Biochemist: The target is a DUF4926 domain-containing protein from the Terrabacteria group: MKLYSDVILLCNLPEEGLYAGDIGTVVEQHHLEGLETGYSVEFFDLLGNTIAVATLPGSYLRSPTSADIPKVMILSEGSRP

The starting antibody Fv, numbered sequentially along each heavy (HC) and light (LC) chain: VH: QVQLQQSDAELVKPGASVKISCKASGYTFTNHLMHWVKQKPEQGLEWIGYINLDRGRTKYNEKFKGKATLTADKSSSTAYMQLNSLTSEDSAVYFCKMLNYVYWGQGTTLTVSS VL: DIVMTQSQKFMSTSLGNRVSVTCKASQNVLGQVAWFQQKPGQSPKTLIYSASNRASGVPDRFTGSGSGTDFTLTINNVQSEDLAEYFCQQYLFAPLTFGGGTKLEIK

Predicted starting complex, target first:
Amino acid sequence: MKLYSDVILLCNLPEEGLYAGDIGTVVEQHHLEGLETGYSVEFFDLLGNTIAVATLPGSYLRSPTSADIPKVMILSEGSRP
Amino acid sequence: QVQLQQSDAELVKPGASVKISCKASGYTFTNHLMHWVKQKPEQGLEWIGYINLDRGRTKYNEKFKGKATLTADKSSSTAYMQLNSLTSEDSAVYFCKMLNYVYWGQGTTLTVSS
Amino acid sequence: DIVMTQSQKFMSTSLGNRVSVTCKASQNVLGQVAWFQQKPGQSPKTLIYSASNRASGVPDRFTGSGSGTDFTLTINNVQSEDLAEYFCQQYLFAPLTFGGGTKLEIK
């Protein structure tokens, strides 16, 4: 997964308010001997504020496809900047 | 191989500001986050925040918002941390680090004394 | 915030012995744990990342283990140069958080 690309979370991290399907942006790649590629990922709220930064093995992430449709909160549809 | 060279120790008076530098060599500076860490003997290690060296985006530990300001200069491969309104509680060793768990600078000792 | 707890502040041992330093996370950290060695007046040196991967140039007598919330750094055949303070750190979520440290001494 490329630097600054969008990625989709594959696991639930409920203590941080993150769930499978949440979209984040890769902000750092971690290439270390003996490991799969890791990624630091920023997750954003609808106002563009960072709500979490996570460092995850690549197996917890996937690239989006054309089948992925961005979701908004029902109460705030269309308000994302 | 990454090397992180920090600026020299500082002795300053309460109320002043200080700017600590961290010069990186050995890898592409702009592909990484630069993290900053504070160490006091009784309080251990505390994460201050990071700066994205390419885009300048920062993330701060809430404890250090208003105290620390992180900046970077791509042309010199140097990251900076400014600490404002210094008090004796800011006396510590400050480290820069890359790859959030792999490379450490040598540390910069800050002493705030009247 | 994720709390990292090292329950023992001090440990004593003899040269050649095996010691284990423990670290407990307040929640599952998905193995995103590093261990550091710090000698007086020096910067920390990374020993282990991803719970069990030894960093380049670190002797084989250092091993990391654990998963979930419980992590261990084991030092086999303790040498005089291993006398230091040892910290764990989680790097799953910002803010990055550190254990309080464990000082290793020789009796």

Structural biologist: All structures here are modeled, and the binding effects are estimates untested by experiment.

Biochemist: The first variant combines HC p.Arg55Leu with LC p.Leu30Val and p.Gln32Arg. The original residues touch target Tyr4, Tyr60 and Pro57, respectively, and the glutamine hydrogen-bonds to target Thr55's backbone. True or false: it binds less tightly than our baseline, the starting design.

Structural biologist: True, predicted binding is weaker. The replacements keep those neighbors, but the bond to Thr55 disappears, as do hydrogen bonds elsewhere to target Thr50 and Glu33. Those losses may explain the decline.

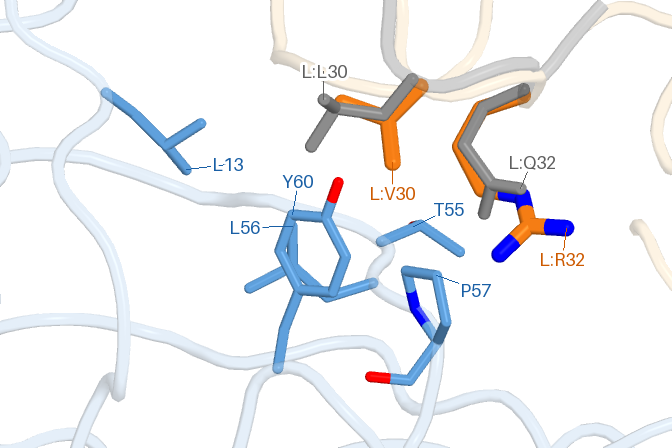
LC p.Gln32Arg and p.Leu30Val (old side chains gray, new orange) beside target Thr55, Pro57 and Tyr60 (blue). Throughout, dashed lines are the polar contacts of just the one model drawn; only those that persist from model to model count as bonds in the text.

Biochemist: LC Leu30 touches target Tyr60, while LC Phe93 nestles against target Leu13, Glu16, Leu18 and Ala54. Do LC p.Leu30Asp and p.Phe93Arg undermine the baseline?

Structural biologist: Yes, severely, the predictions say. No reliable binding arrangement emerges, probably because charges suit these largely nonpolar surfaces poorly.

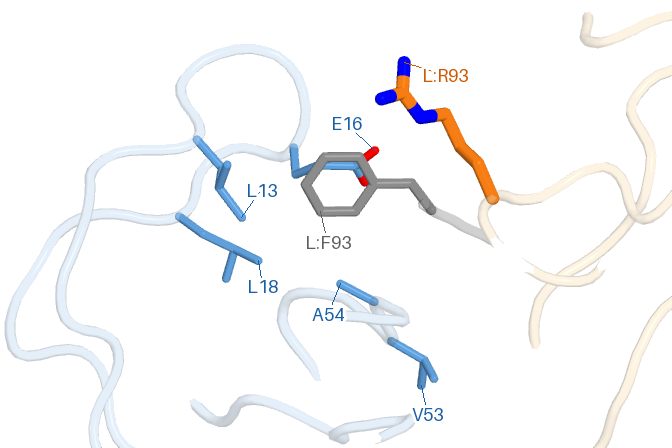
LC p.Phe93Arg beside target Leu13, Glu16, Leu18 and Ala54.

Biochemist: Take HC p.Tyr101Met with LC p.Gln27Met. The tyrosine lies against target His30 and Leu32, hydrogen-bonding to the histidine; the glutamine touches target Glu15. Which binds more tightly, variant or baseline?

Structural biologist: The baseline, by a wide predicted margin. The variant's placement is uncertain. Methionine supplies neither tyrosine's ring nor its hydroxyl, though either edit could be responsible.

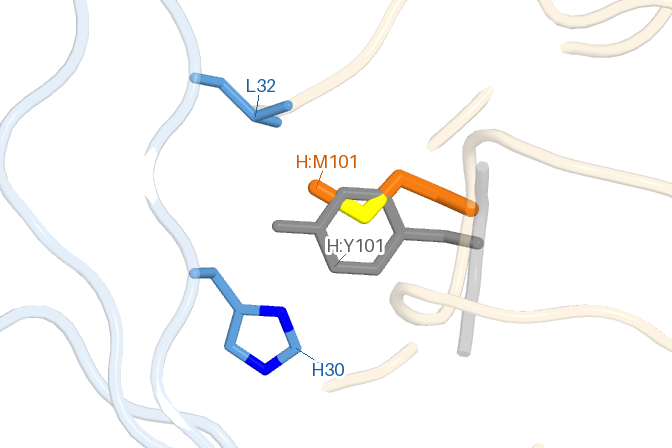
HC p.Tyr101Met beside target His30 and Leu32.

Biochemist: HC His32 hydrogen-bonds to target Glu28, while HC Tyr50 and Arg55 touch target Val53 and Tyr4, respectively. Is binding impaired by HC p.His32Arg, p.Tyr50Asp and p.Arg55Tyr?

Structural biologist: Yes, predicted binding falls sharply, leaving no trustworthy contacts. Arginine may be too long to reproduce histidine's bond, and aspartate is a poor partner for valine.

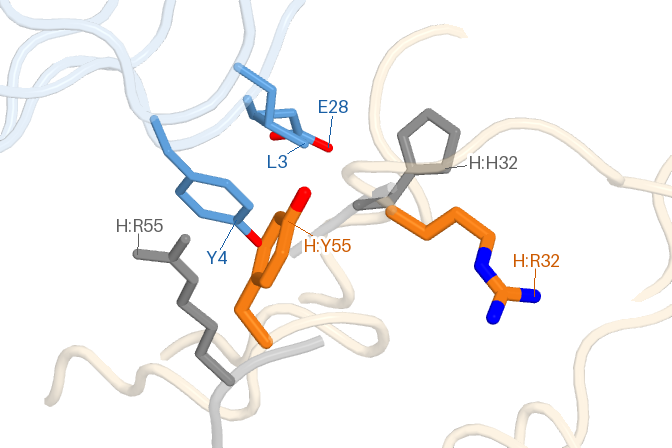
HC p.Arg55Tyr and p.His32Arg, overlaid on the baseline complex, near target Tyr4 and Glu28.

Biochemist: Consider HC p.Asn31Val and p.Asn100Glu with LC p.Phe93Glu. HC Asn31 grazes target Leu3 and Glu28, HC Asn100 hydrogen-bonds to target Thr55, and the phenylalanine covers the patch around target Leu18. True or false: binding weakens.

Structural biologist: True, drastically, in the prediction. No convincing complex forms. Glutamate on that greasy patch, near target Glu16, is a plausible cause.

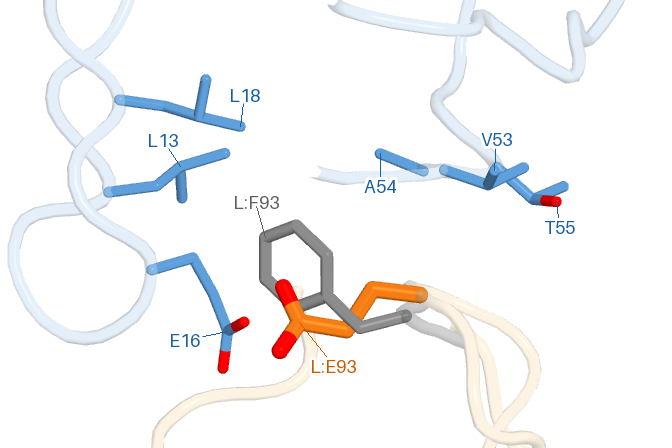
LC p.Phe93Glu, overlaid on the baseline complex, near target Leu13, Glu16 and Leu18.

Biochemist: HC Arg55 and LC Leu30 touch target Tyr4 and Tyr60, respectively. Framework residue LC Tyr49 meets target Leu32 and Leu35 and hydrogen-bonds to target Glu33's backbone. Does HC p.Arg55Ser with LC p.Leu30Asp and p.Tyr49His undermine the baseline?

Structural biologist: Yes, expected binding is far poorer, with no dependable placement. All three side chains shrink or become more polar, which likely sacrifices packing.

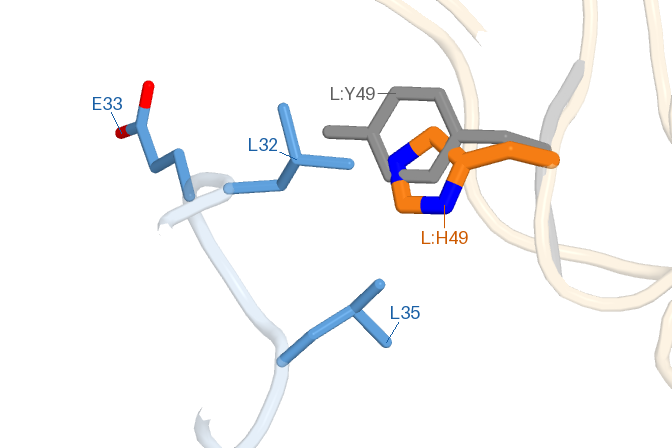
LC p.Tyr49His, overlaid on the baseline complex, near target Leu32, Glu33 and Leu35.

Biochemist: Now HC p.Asp54Lys and p.Tyr101Ala. The aspartate touches and hydrogen-bonds to target Tyr4; HC Tyr101 engages target His30 and Leu32. Does the variant or the baseline bind more tightly?

Structural biologist: The baseline is predicted to, by far. The variant's contacts are unresolved, but removing the ring and reversing a charge could each be costly.

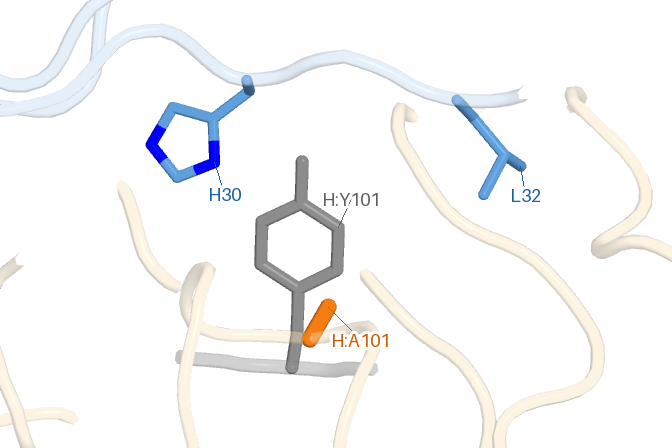
HC p.Tyr101Ala beside target His30 and Leu32.

Biochemist: HC Arg57 makes a salt bridge with target Glu42 and a hydrogen bond to target Thr50. HC Asn100 bonds to target Thr55. Is binding impaired by HC p.Arg57Lys and p.Asn100Ser?

Structural biologist: Not at all; predicted binding is enhanced, and this becomes the baseline. Lysine preserves arginine's charge and contacts, while serine gives up the Thr55 bond and only brushes target His30. The contacts don't explain the gain, and neither edit can be credited alone.

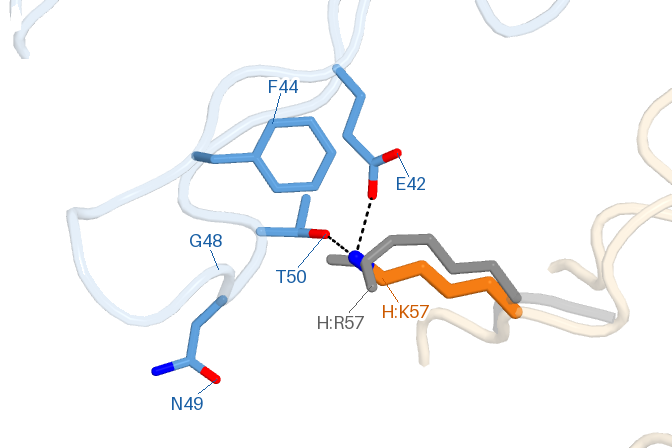
HC p.Arg57Lys beside target Glu42 and Thr50.

Biochemist: HC p.Lys57Arg restores arginine where lysine engages target Glu42 and Thr50, and HC p.Val102Ala trims a side chain touching target Leu32. True or false: this pair binds less tightly.

Structural biologist: True, much less, as modeled. Arginine retains only the salt bridge, alanine makes no lasting contact, and some packing against target Val53 and Leu35 disappears. Since the starting design accommodates arginine, I suspect the missing valine.

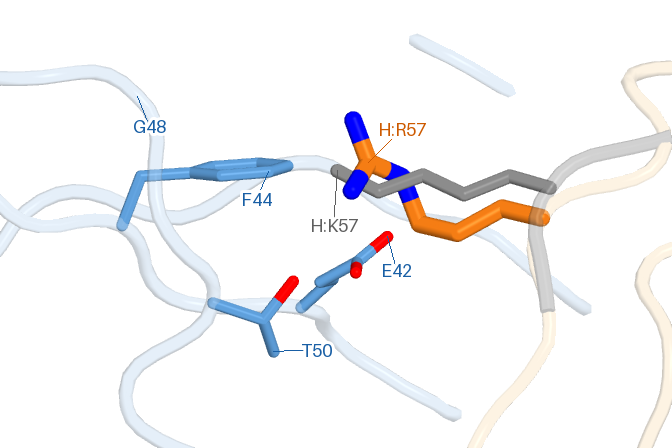
HC p.Lys57Arg beside target Glu42 and Thr50.

Biochemist: HC Tyr50 rests against target Val53, and HC Ser100 skims target His30. Do HC p.Tyr50Ile and p.Ser100Met undermine the baseline?

Structural biologist: Yes, computed binding deteriorates greatly, and the antibody's position becomes unclear. Branched isoleucine may substitute poorly for a flat ring, or methionine may crowd the interface.

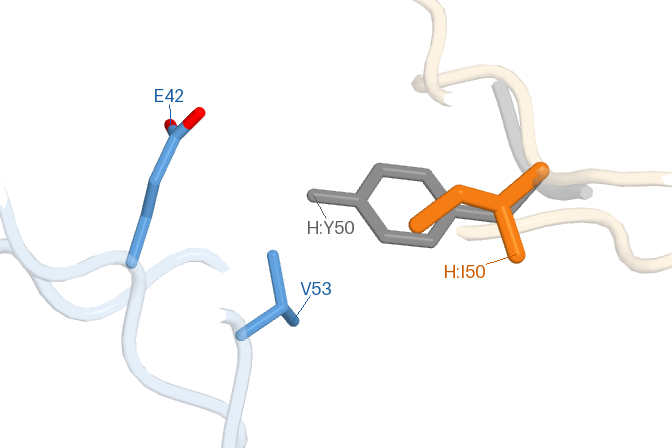
HC p.Tyr50Ile beside target Glu42 and Val53.

Biochemist: Take LC p.Asn53Tyr, p.Ala55Tyr and p.Ala94Leu. LC Asn53 touches target Leu35, LC Ala55 has no consistent target partner, and LC Ala94 shares a backbone hydrogen bond with target Val53. Which binds more tightly, variant or baseline?

Structural biologist: Neither; the predictions look about equal, so the baseline stays. LC Tyr53 adds target Gly34, LC Tyr55 remains unengaged, and leucine adds packing against Val53. HC Lys59 gains target Glu42 and Thr50, but HC His32, Tyr50 and Lys57 lose packing, so the changes may cancel.

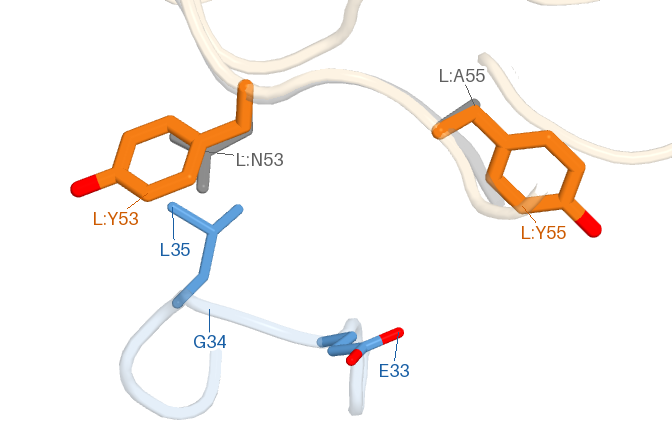
LC p.Asn53Tyr and p.Ala55Tyr with target Glu33, Gly34 and Leu35.

Biochemist: HC Leu33 holds target Glu28 through packing and a backbone hydrogen bond; LC Phe93 covers the patch around target Leu18. Is binding impaired by HC p.Leu33Gln with LC p.Phe93Val?

Structural biologist: Yes, heavily, in the prediction, with no credible complex to inspect. Valine is nonpolar but perhaps too small to span that patch, and the polar glutamine may also hurt.

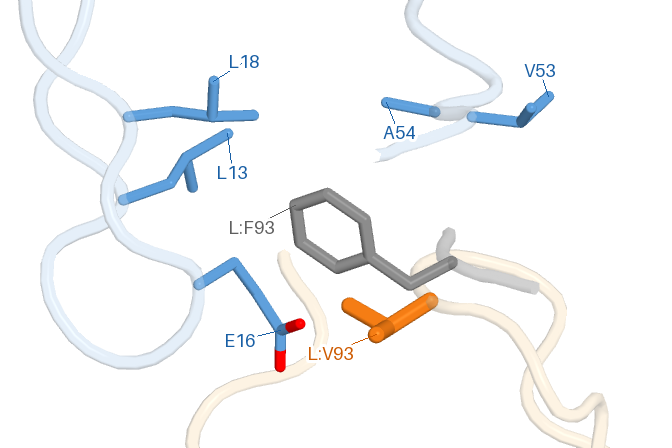
LC p.Phe93Val, overlaid on the baseline complex, near target Leu13, Leu18 and Ala54.

Biochemist: Consider HC p.Asn31Glu, p.Lys57Arg and p.Tyr101Gly. The asparagine grazes target Leu3 and Glu28, the lysine engages target Glu42 and Thr50, and the tyrosine holds target His30 and Leu32. True or false: binding weakens.

Structural biologist: True, the predicted loss is large. Glutamate brushes Glu28 and arginine keeps both polar bonds, but glycine abandons His30 and scarcely reaches Leu32. Losing the tyrosine seems the likeliest cause, consistent with the methionine and alanine variants there.

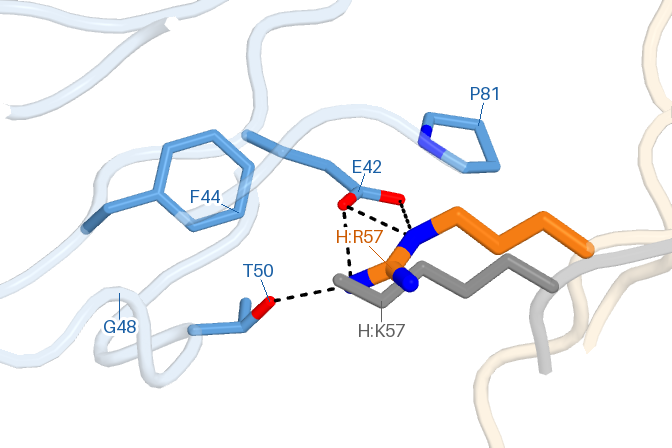
HC p.Lys57Arg with target Glu42, Phe44 and Thr50.

Biochemist: HC His32 and Leu33 both touch and hydrogen-bond to target Glu28, while HC Arg55 leans on target Tyr4. Do HC p.His32Glu, p.Leu33Ile and p.Arg55Gly undermine the baseline?

Structural biologist: Yes, modeled binding suffers badly, and no placement is reliable. The new glutamate probably repels Glu28, while glycine offers Tyr4 no side chain.

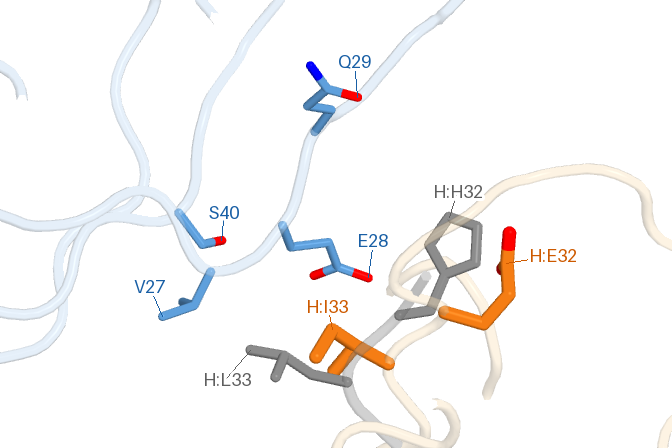
HC p.Leu33Ile and p.His32Glu, overlaid on the baseline complex, near target Glu28.

Biochemist: Now HC p.Asn31Glu with LC p.Gly31Glu and p.Ala94Leu. The asparagine skims target Leu3 and Glu28, the glycine lacks a stable target contact, and the alanine bonds backbone to backbone with target Val53. Which binds more tightly, variant or baseline?

Structural biologist: The variant is predicted to, and becomes the baseline. Neither glutamate makes substantial contact. Leucine keeps the backbone bond and adds nonpolar contact with Val53. HC Lys59 gains a salt bridge to target Glu42 and a hydrogen bond to target Thr50, while HC His32, Tyr50 and Lys57 lose packing. The earlier variant carrying this leucine shows similar shifts without improving, so these contacts don't fully explain the gain.

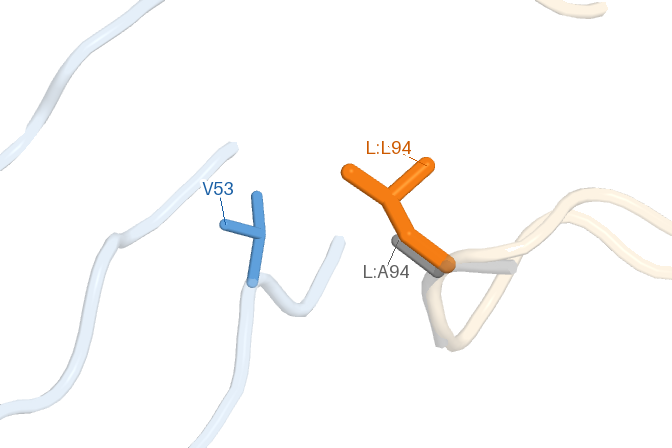
LC p.Ala94Leu beside target Val53.

Biochemist: HC Asp54 hydrogen-bonds to target Tyr4, HC Arg55 lies against that same residue, and LC Tyr91 touches target Thr55. Is binding impaired by HC p.Asp54Arg and p.Arg55Val with LC p.Tyr91Asn?

Structural biologist: Yes, predicted binding drops steeply, so the baseline stands. The new contacts are uncertain, but losing aspartate's hydrogen-bond acceptor and two large packing side chains could account for it.

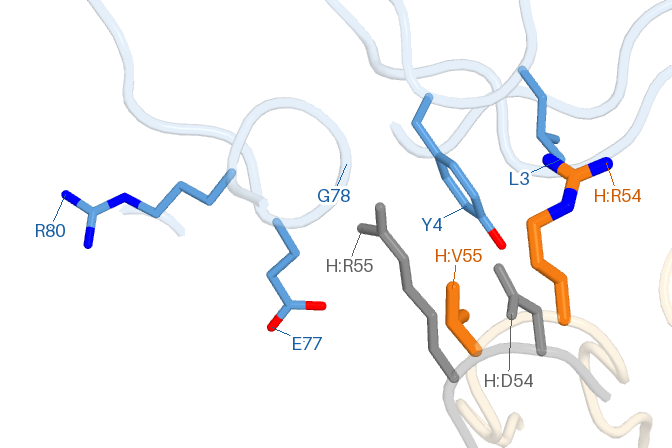
HC p.Asp54Arg and p.Arg55Val, overlaid on the baseline complex, near target Tyr4 and Arg80.

Biochemist: Which design is best overall?

Structural biologist: The one carrying HC p.Asn31Glu, p.Arg57Lys and p.Asn100Ser with LC p.Gly31Glu and p.Ala94Leu. Its interface is confidently modeled, and its predicted binding is far better than the starting design's: VH: QVQLQQSDAELVKPGASVKISCKASGYTFTEHLMHWVKQKPEQGLEWIGYINLDRGKTKYNEKFKGKATLTADKSSSTAYMQLNSLTSEDSAVYFCKMLSYVYWGQGTTLTVSS VL: DIVMTQSQKFMSTSLGNRVSVTCKASQNVLEQVAWFQQKPGQSPKTLIYSASNRASGVPDRFTGSGSGTDFTLTINNVQSEDLAEYFCQQYLFLPLTFGGGTKLEIK

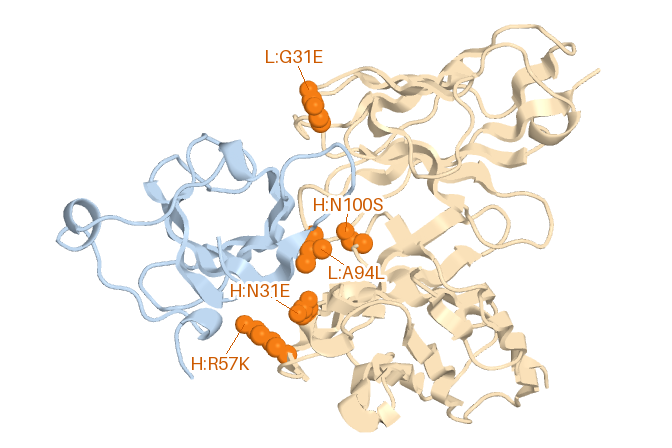
The final complex, with the target pale blue, the binder pale orange and the changed side chains as orange spheres.

Biochemist: What does this target want from a binder?

Structural biologist: The predictions favor aromatic rings at LC Phe93, on target Leu13, Leu18 and Ala54, and at HC Tyr101, on target His30 and Leu32. Nonpolar packing from HC Val102 and LC Leu30, Tyr49 and Leu94 supports them.

They also favor matched polar partners: HC His32 and the HC Leu33 backbone for target Glu28, HC Asp54 for target Tyr4, and HC Lys57 and Lys59 for target Glu42. LC Gln32 and the LC Leu92 and Leu94 backbones hydrogen-bond along the target strand containing Val53 and Thr55.

Because the edits come in groups, individual preferences remain inferences. Still, the predictions argue against charges on the nonpolar patches, an acid at HC position 32, a base at HC position 54, and shrinking either aromatic anchor.